# An antibody Fv against a Mesorhizobium HNH endonuclease

The surface this antibody covers includes a cysteine-bearing loop, one face of a helix near the C-terminus, and a neighboring patch of hydrophobic and acidic residues. It belongs to an HNH endonuclease from an unclassified Mesorhizobium, and the sequence may represent just one domain.

Target: MEKRAAHVAVYRAIRSGKLTRGCCEVCGSEKNVDAHHAVEIDSEAYSKPLDSIVWLCRSHHRRLHSRLRKQGGAA

Starting Fv: VH: QVQLVQSGAEVKKPGSSVKVSCKASGGSLLKYKVSWVRQAPGQGLEWMGGIYPLLDYANYAQKFQGRVTITADESTSTAYMELSSLRSEDTAVYYCARGYFLLLRGGMSVWGKGTTVTVSS VL: QSVLTQPPSVSAAPGQKVTISCSGSSSNIGSQAVSWYQQLPGTAPKLLIYDNNKRPSGIPDRFSGSKSGTSATLGITGLQTGDEADYYCGTLDYSSGARVVFGGGTKLTVL

Predicted starting complex, target first:
Amino acid sequence: MEKRAAHVAVYRAIRSGKLTRGCCEVCGSEKNVDAHHAVEIDSEAYSKPLDSIVWLCRSHHRRLHSRLRKQGGAA
Amino acid sequence: QVQLVQSGAEVKKPGSSVKVSCKASGGSLLKYKVSWVRQAPGQGLEWMGGIYPLLDYANYAQKFQGRVTITADESTSTAYMELSSLRSEDTAVYYCARGYFLLLRGGMSVWGKGTTVTVSS
Amino acid sequence: QSVLTQPPSVSAAPGQKVTISCSGSSSNIGSQAVSWYQQLPGTAPKLLIYDNNKRPSGIPDRFSGSKSGTSATLGITGLQTGDEADYYCGTLDYSSGARVVFGGGTKLTVL
């Protein structure tokens, strides 16, 4: 629920012009760029959804999530 | 406290290569970006390139594209920078530095002490 | 020529204040977080300011940062002789990929 609310906040901020979508921090791509909330370094990232954004292209974003899941193991 | 421990000074001849290591002691490189920054005598800081070890993705400053290779070894928490076709103007101190995902949002918060590379005939 | 332009030197007396500018473009400072680094003679750079205006633990509040448009500024008040150093701004630049750029550095002399 908190994750969904953070995504909605980002969406609304972009629509209103309060937030401008950045380029991928890893490769610089402007295409298919997602906001990543860095809970892996700040567990409160979703509660401050405009302050903890890392911009990542979908490819690097998906790879990051895949690698983080492998590090977290099965619960 | 994490420390970045770099390999020792090197004296090289023009045309050869150098490989400098950077080991994280008391911490990790895995979830960070590791950058290599050099400084020629009396000059400023020059970013050469960096790597995201978790993503196995490296990029380089255009000036060094084709001459530099940056790698990382997760098992030893060590990053490497190899510079080839050395010239006298490559004489510099080479630093490794570690920062969070947001490259410069969190800044390069941990720096190695530097490795002096001297290129002379 | 550095992508980010800094004055080559600044000076002031102990106890005074100085500012150090860093001028860039929309592809770097205009869109990206700025960091500042202090390099004391004979040492590695040290992070002084990150995310435009935040101080790491251990950095006194007489060091400050700000950003407006495509320019960033480091402010130092209550100057001490130990502040004599080179100061560099750094940020991401997207004009040719996601690459880090530094300013050319500013030598601060405390007279």

All structures here, and every rise or fall in binding, come from computation and have not been checked by measurement. Each mutant is built on and compared with the template, the best design so far. Numbering runs sequentially along each chain. Antibody residues are labeled heavy or light, and unlabeled residues are the target's.

## The cysteine loop and the helix

The first mutant combines heavy p.Tyr52Asp with light p.Tyr94Leu. Heavy Tyr52 hydrogen-bonds to the Glu25 backbone and rests on Val26, while light Tyr94 lies against Cys23 and Gly28. There is reason to expect that the pair weakens binding. No reliable pose emerges, so any explanation is tentative, but two rings leave the loop and a negative charge may land near Glu25.

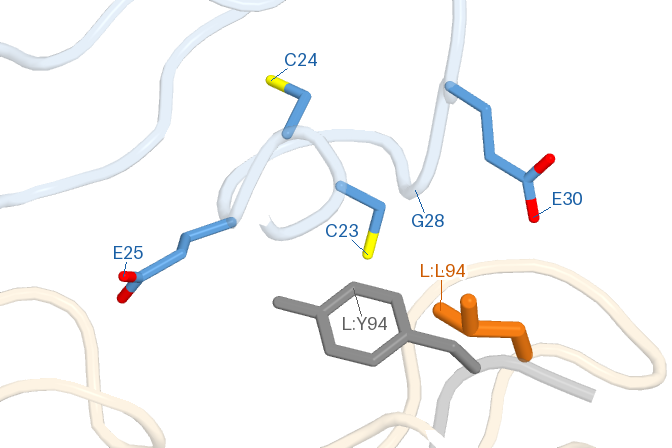
Light p.Tyr94Leu near target Cys23, Glu25 and Gly28, with the old side chain gray, the new one orange and target residues blue. Here and below, any dashes link polar atoms that lie close in one sampled model; a bond that most other predictions lack is treated as absent in the text.

Next come heavy p.Asn59Trp, at a residue grazing Val26, and heavy p.Gly106Arg, at one with no stable contact. Should the binder carry both, its predicted affinity falls. The arginine bonds to the Asp51 backbone, but the tryptophan finds no lasting partner and heavy Tyr57 leaves Cys27. In this setting, the added bulk may unsettle the loop contacts.

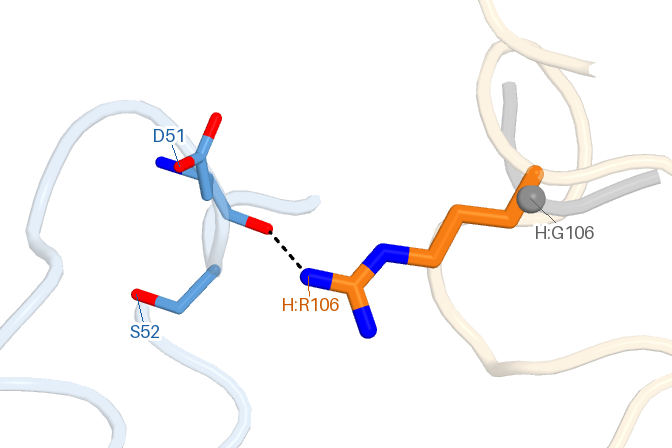
Heavy p.Gly106Arg near target Asp51 and Ser52, with the old binder superposed on the new pose.

Heavy p.Tyr57Leu replaces a ring touching Val26, Cys27 and His60, and light p.Tyr94Phe alters the ring on Cys23 and Gly28. When these are introduced, the modeled complex is about as tight as before. The leucine moves to Arg63, while the phenylalanine keeps its predecessor's partners and adds Glu25. Gains and losses appear to cancel, and the template stays.

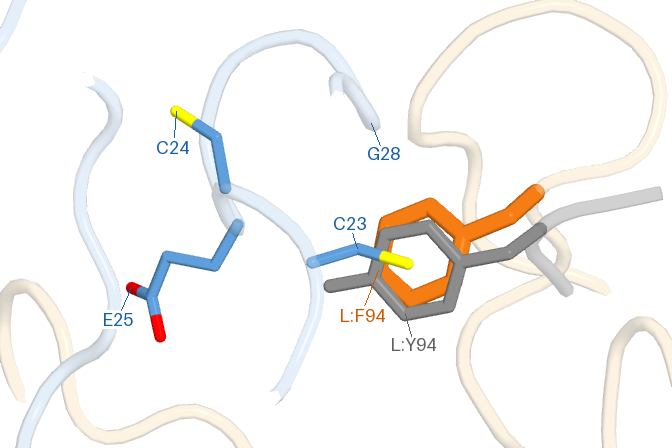
Light p.Tyr94Phe beside target Cys23, Glu25 and Gly28.

Heavy p.Pro53Arg and p.Leu54Tyr face the helix. The proline brushes Arg67, and the leucine lies against Arg67 and Leu68, bonding to Arg67 through its backbone. Introduce both and you get a predicted decline in binding. The tyrosine keeps the packing without the hydrogen bond, and the new arginine sits close to Arg67, where like charges probably repel.

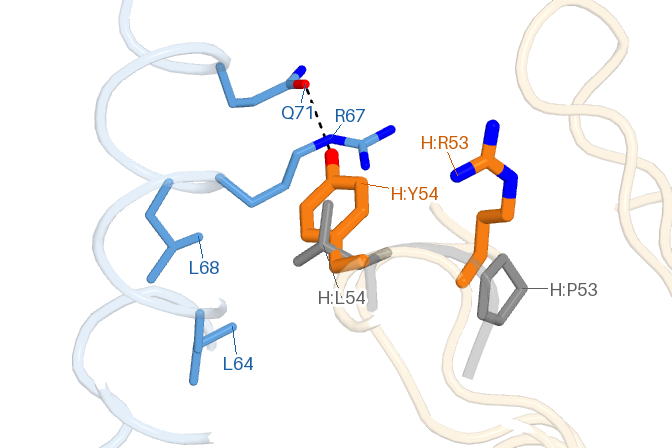
Heavy p.Pro53Arg and p.Leu54Tyr by target Leu64, Arg67, Leu68 and Gln71.

## The helix and the heavy-chain CDRs

Heavy p.Lys31Tyr, at a residue skimming Leu68 and Gln71, is paired with heavy p.Gly106Arg, at the glycine that lacks a partner. The binder with both is a stronger predicted hit and becomes the template. The tyrosine touches the target only lightly and the arginine lies near the like-charged Lys48, so neither explains the gain directly. It may come from CDR-H3 settling in: heavy Leu102 now meets Leu56, heavy Leu103 meets Val54, and heavy Arg105 bonds to the Ile53 backbone.

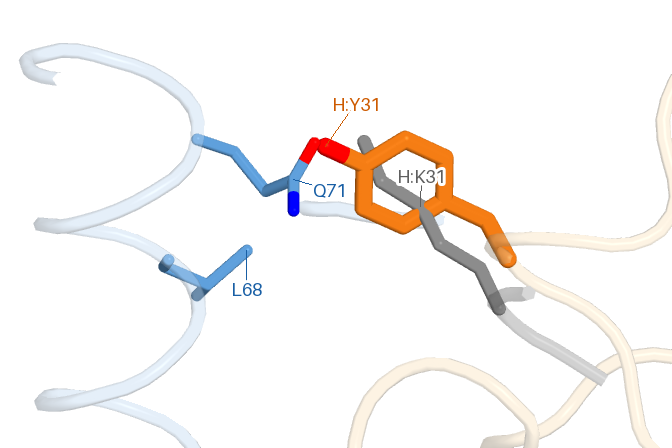
Heavy p.Lys31Tyr beside target Leu68 and Gln71.

Heavy p.Arg105Lys replaces a residue bonded to the backbones of Asp51 and Ile53, and light p.Ala33Gly alters one with no steady contact. With these in place, computed binding is weaker than the template's. The lysine only brushes Asp51. Lysine offers fewer hydrogen-bond donors than arginine, which may matter in this pose, though the glycine could also contribute.

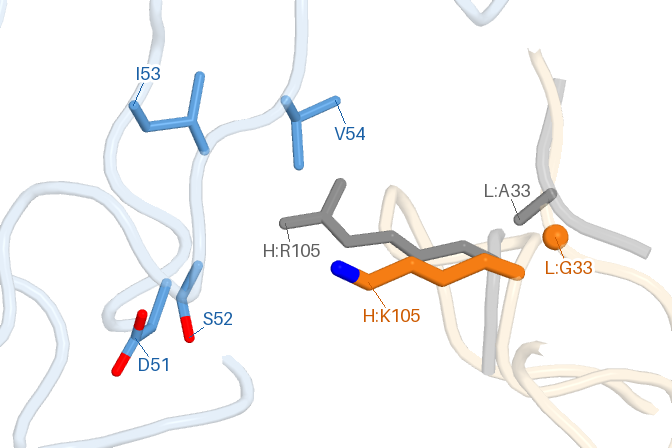
Heavy p.Arg105Lys and light p.Ala33Gly, with target Asp51 through Val54.

Heavy p.Tyr52Arg replaces the ring on Glu25 and Val26. Heavy p.Leu55Tyr enlarges a residue nestled against Val26, Arg63 and Leu64. There is reason to expect that together they make binding much weaker. The arginine retains the old contacts, and the tyrosine trades a hydrogen bond to Arg63 for one to the His60 backbone. These contacts hardly explain so large a drop, though crowding against the helix is possible.

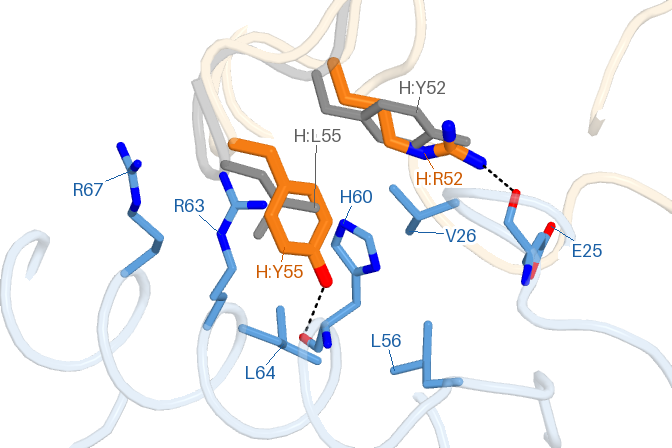
Heavy p.Tyr52Arg and p.Leu55Tyr among target Glu25, Val26, His60, Arg63 and Leu64.

Heavy p.Asp56Gly removes a side chain loosely touching Arg63 and Arg67, and heavy p.Leu104Met alters one that packs against Glu25 and bonds to it through the backbone. Should the binder carry these, its affinity is expected to fall. Methionine preserves both interactions, so the likelier cost is the loss of a negative charge beside the target's arginines.

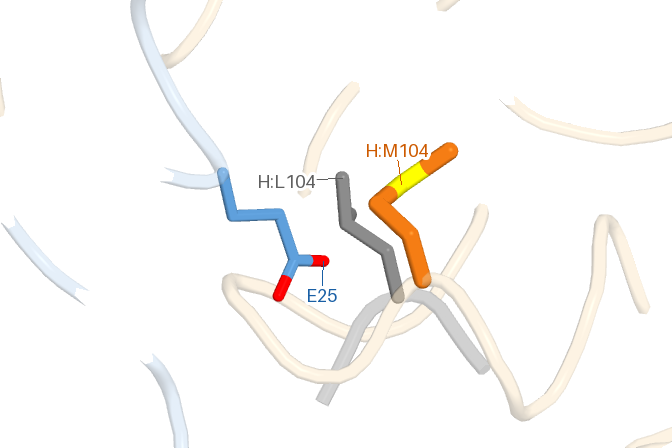
Heavy p.Leu104Met beside target Glu25.

## Across both chains

The next mutant carries heavy p.Asn59Trp, p.Phe101Leu and p.Leu104Gly, plus light p.Ser31Arg. The asparagine grazes Val26, the phenylalanine touches Glu40, Ile41 and Leu64, the leucine holds Glu25, and the serine has no stable partner. When all are introduced, the predicted complex is tighter, and this becomes the template.

The pose shifts. Heavy Trp59 now covers Val26 and bonds to its backbone, heavy Leu101 rests on Val54, and light Arg31 forms a salt bridge with Glu30. Heavy Gly104 makes no steady contact, while heavy Tyr31 packs against Glu40 and Ile41. Smaller CDR-H3 side chains may permit a fit in which the tryptophan is useful, but no single change can take the credit.

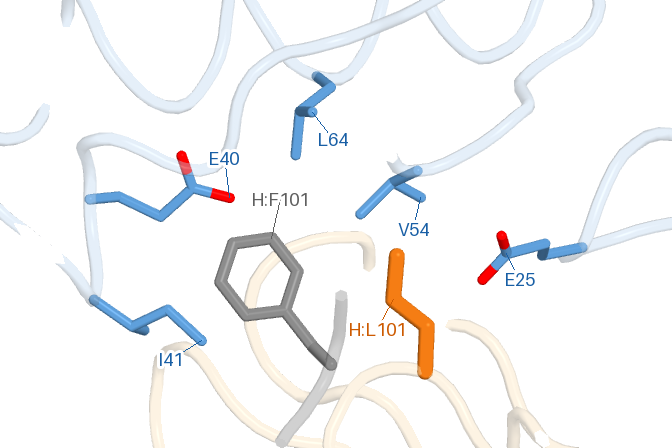
Heavy p.Phe101Leu amid target Glu40, Ile41, Val54 and Leu64.

Heavy p.Leu55Phe alters the leucine on Arg63 and Leu64, and heavy p.Tyr57Phe takes the hydroxyl from the ring on Val26. Introduce them and you get a steep decline in predicted binding. Heavy Phe57 stays on Val26 and heavy Phe55 gains neighbors, but heavy Tyr52 loses Leu64. Both mutants with a ring at heavy 55 fare badly, suggesting that the space suits leucine better.

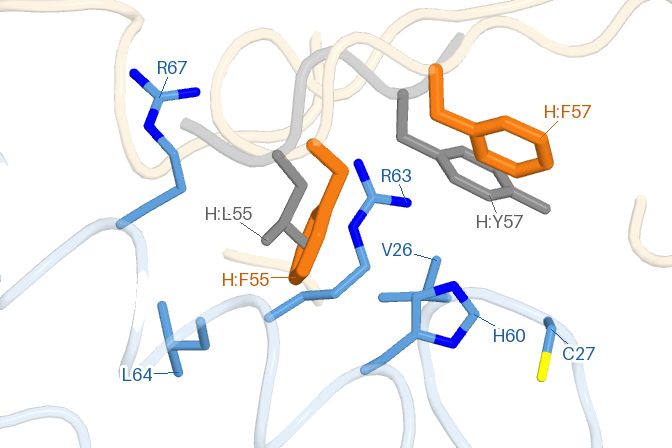
Heavy p.Leu55Phe and p.Tyr57Phe near target Val26, His60, Arg63 and Leu64.

Heavy p.Lys33Ser, at a residue without steady contact, accompanies heavy p.Arg105Lys, where the arginine now bonds to the backbones of Leu50 and Ile53. The binder with both is a stronger computed hit and is carried forward as the template. The serine has no steady partner, and the lysine keeps only the Leu50 bond. However, heavy Tyr100 gains a hydrogen bond to His36 and packing against Glu40, so the benefit may be indirect. The lysine's effect seems to depend on its surroundings.

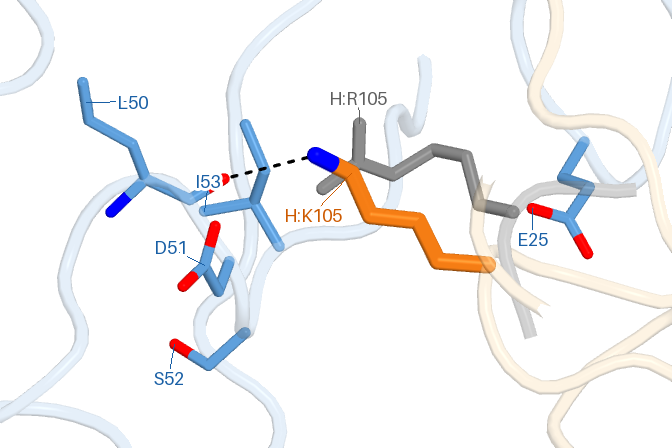
Heavy p.Arg105Lys near target Leu50, Asp51 and Ile53.

## Around target Glu40 and Ile41

Heavy p.Tyr31Gly removes the ring touching Glu40, Leu68 and Gln71, and heavy p.Trp59Asn removes the one holding Val26. With these in place, predicted binding is far weaker than the template's. The glycine only skims Glu40 and Ile41, and the asparagine has no lasting contact. Losing broad packing surfaces at separate sites is the likely cause.

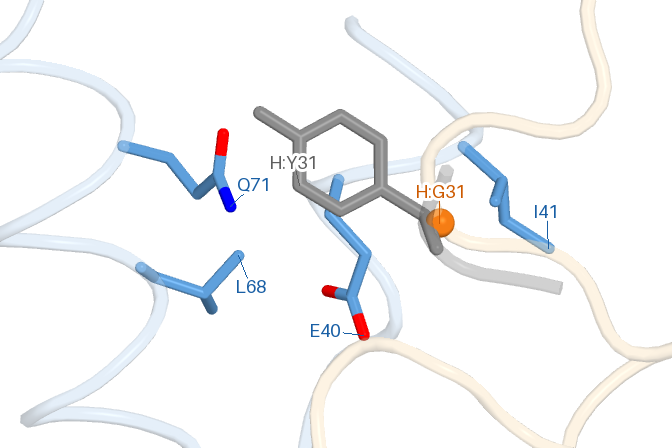
Heavy p.Tyr31Gly with target Glu40, Ile41, Leu68 and Gln71.

Heavy p.Tyr100Asp replaces a residue that hydrogen-bonds to His36 and Glu40 and packs against Ala38, Glu40, Ile41 and Val54. Heavy p.Leu103Ala trims one whose backbone bonds to Glu25. There is reason to expect much weaker binding. The aspartate merely brushes Ile41, and the alanine loses Glu25. A short, charged side chain probably suits this partly hydrophobic, partly acidic patch poorly.

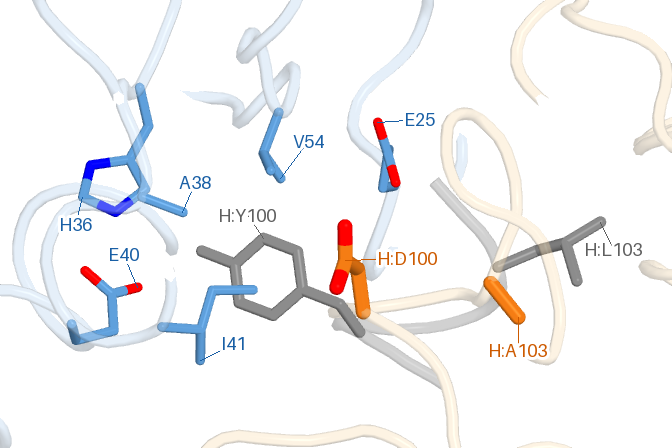
Heavy p.Tyr100Asp and p.Leu103Ala with target Glu25, His36, Glu40, Ile41 and Val54.

Heavy p.Tyr31Lys replaces the ring on Glu40, Leu68 and Gln71, while heavy p.Tyr100Phe drops the hydroxyl by His36 and Glu40. Should the binder carry both, its predicted affinity falls sharply. The phenylalanine keeps the packing but loses the hydrogen bonds, and the lysine lets go of Gln71. Both losses may contribute.

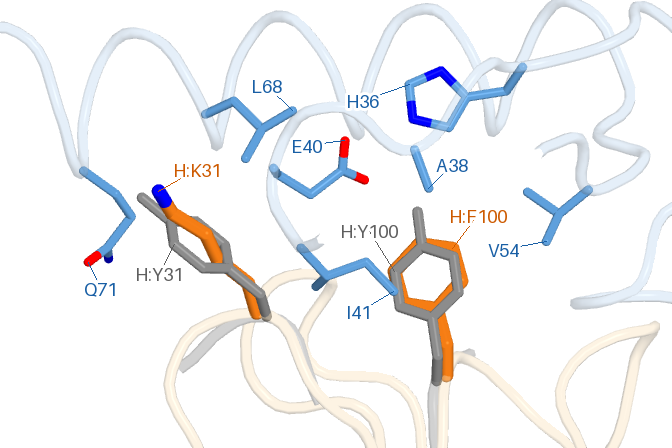
Heavy p.Tyr31Lys and p.Tyr100Phe with target His36, Glu40, Leu68 and Gln71.

Heavy p.Tyr100Phe, again at the ring bonded to His36 and Glu40, is combined with light p.Gly97Arg, at a residue grazing Cys27. When these are introduced, the modeled complex is weaker. The arginine finds no stable partner, and the hydrogen bonds are again missing, which points to the hydroxyl. The milder drop hints that losing heavy Tyr31 added to the previous mutant's cost.

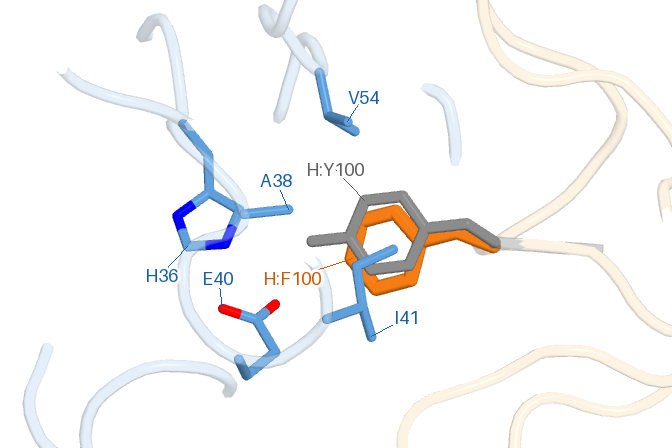
Heavy p.Tyr100Phe among target His36, Ala38, Glu40, Ile41 and Val54.

## The whole interface

The best design carries heavy p.Lys31Tyr, p.Lys33Ser, p.Asn59Trp, p.Phe101Leu, p.Leu104Gly, p.Arg105Lys and p.Gly106Arg, with light p.Ser31Arg. It is predicted to bind far better than the starting Fv, and its interface is modeled with confidence.

Final Fv: VH: QVQLVQSGAEVKKPGSSVKVSCKASGGSLLYYSVSWVRQAPGQGLEWMGGIYPLLDYAWYAQKFQGRVTITADESTSTAYMELSSLRSEDTAVYYCARGYLLLGKRGMSVWGKGTTVTVSS VL: QSVLTQPPSVSAAPGQKVTISCSGSSSNIGRQAVSWYQQLPGTAPKLLIYDNNKRPSGIPDRFSGSKSGTSATLGITGLQTGDEADYYCGTLDYSSGARVVFGGGTKLTVL

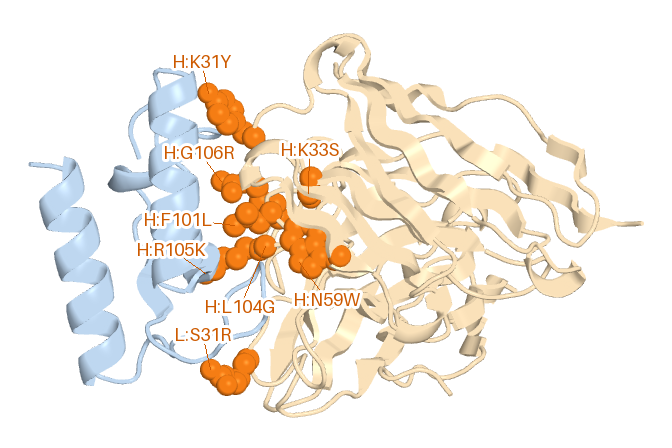
The final complex, with the target pale blue, the binder pale orange and side chains that differ from the start as orange spheres.

The predictions favor tyrosine at heavy 100, with its ring against Ala38, Ile41 and Val54 and its hydroxyl available to His36 and Glu40. They also favor tyrosine at heavy 31, spanning Glu40 and the helix. The cysteine loop takes aromatic cover from heavy Trp59 and light Tyr94, while the backbone of heavy 102 to 104 bonds to Glu25. Leucines at heavy 54 and 55 suit the helix face. Complementary charges complete the interface: heavy Asp56 with Arg67, heavy Arg106 with Asp42, and light Arg31 with Glu30.

The same predictions argue against rings at heavy 55, charged replacements for heavy Tyr52, positive charge beside Arg67, and stripping the side chains at heavy 31, 59 or 100. Because every mutant combines changes, these preferences remain inferences, and each may depend on the pose around it.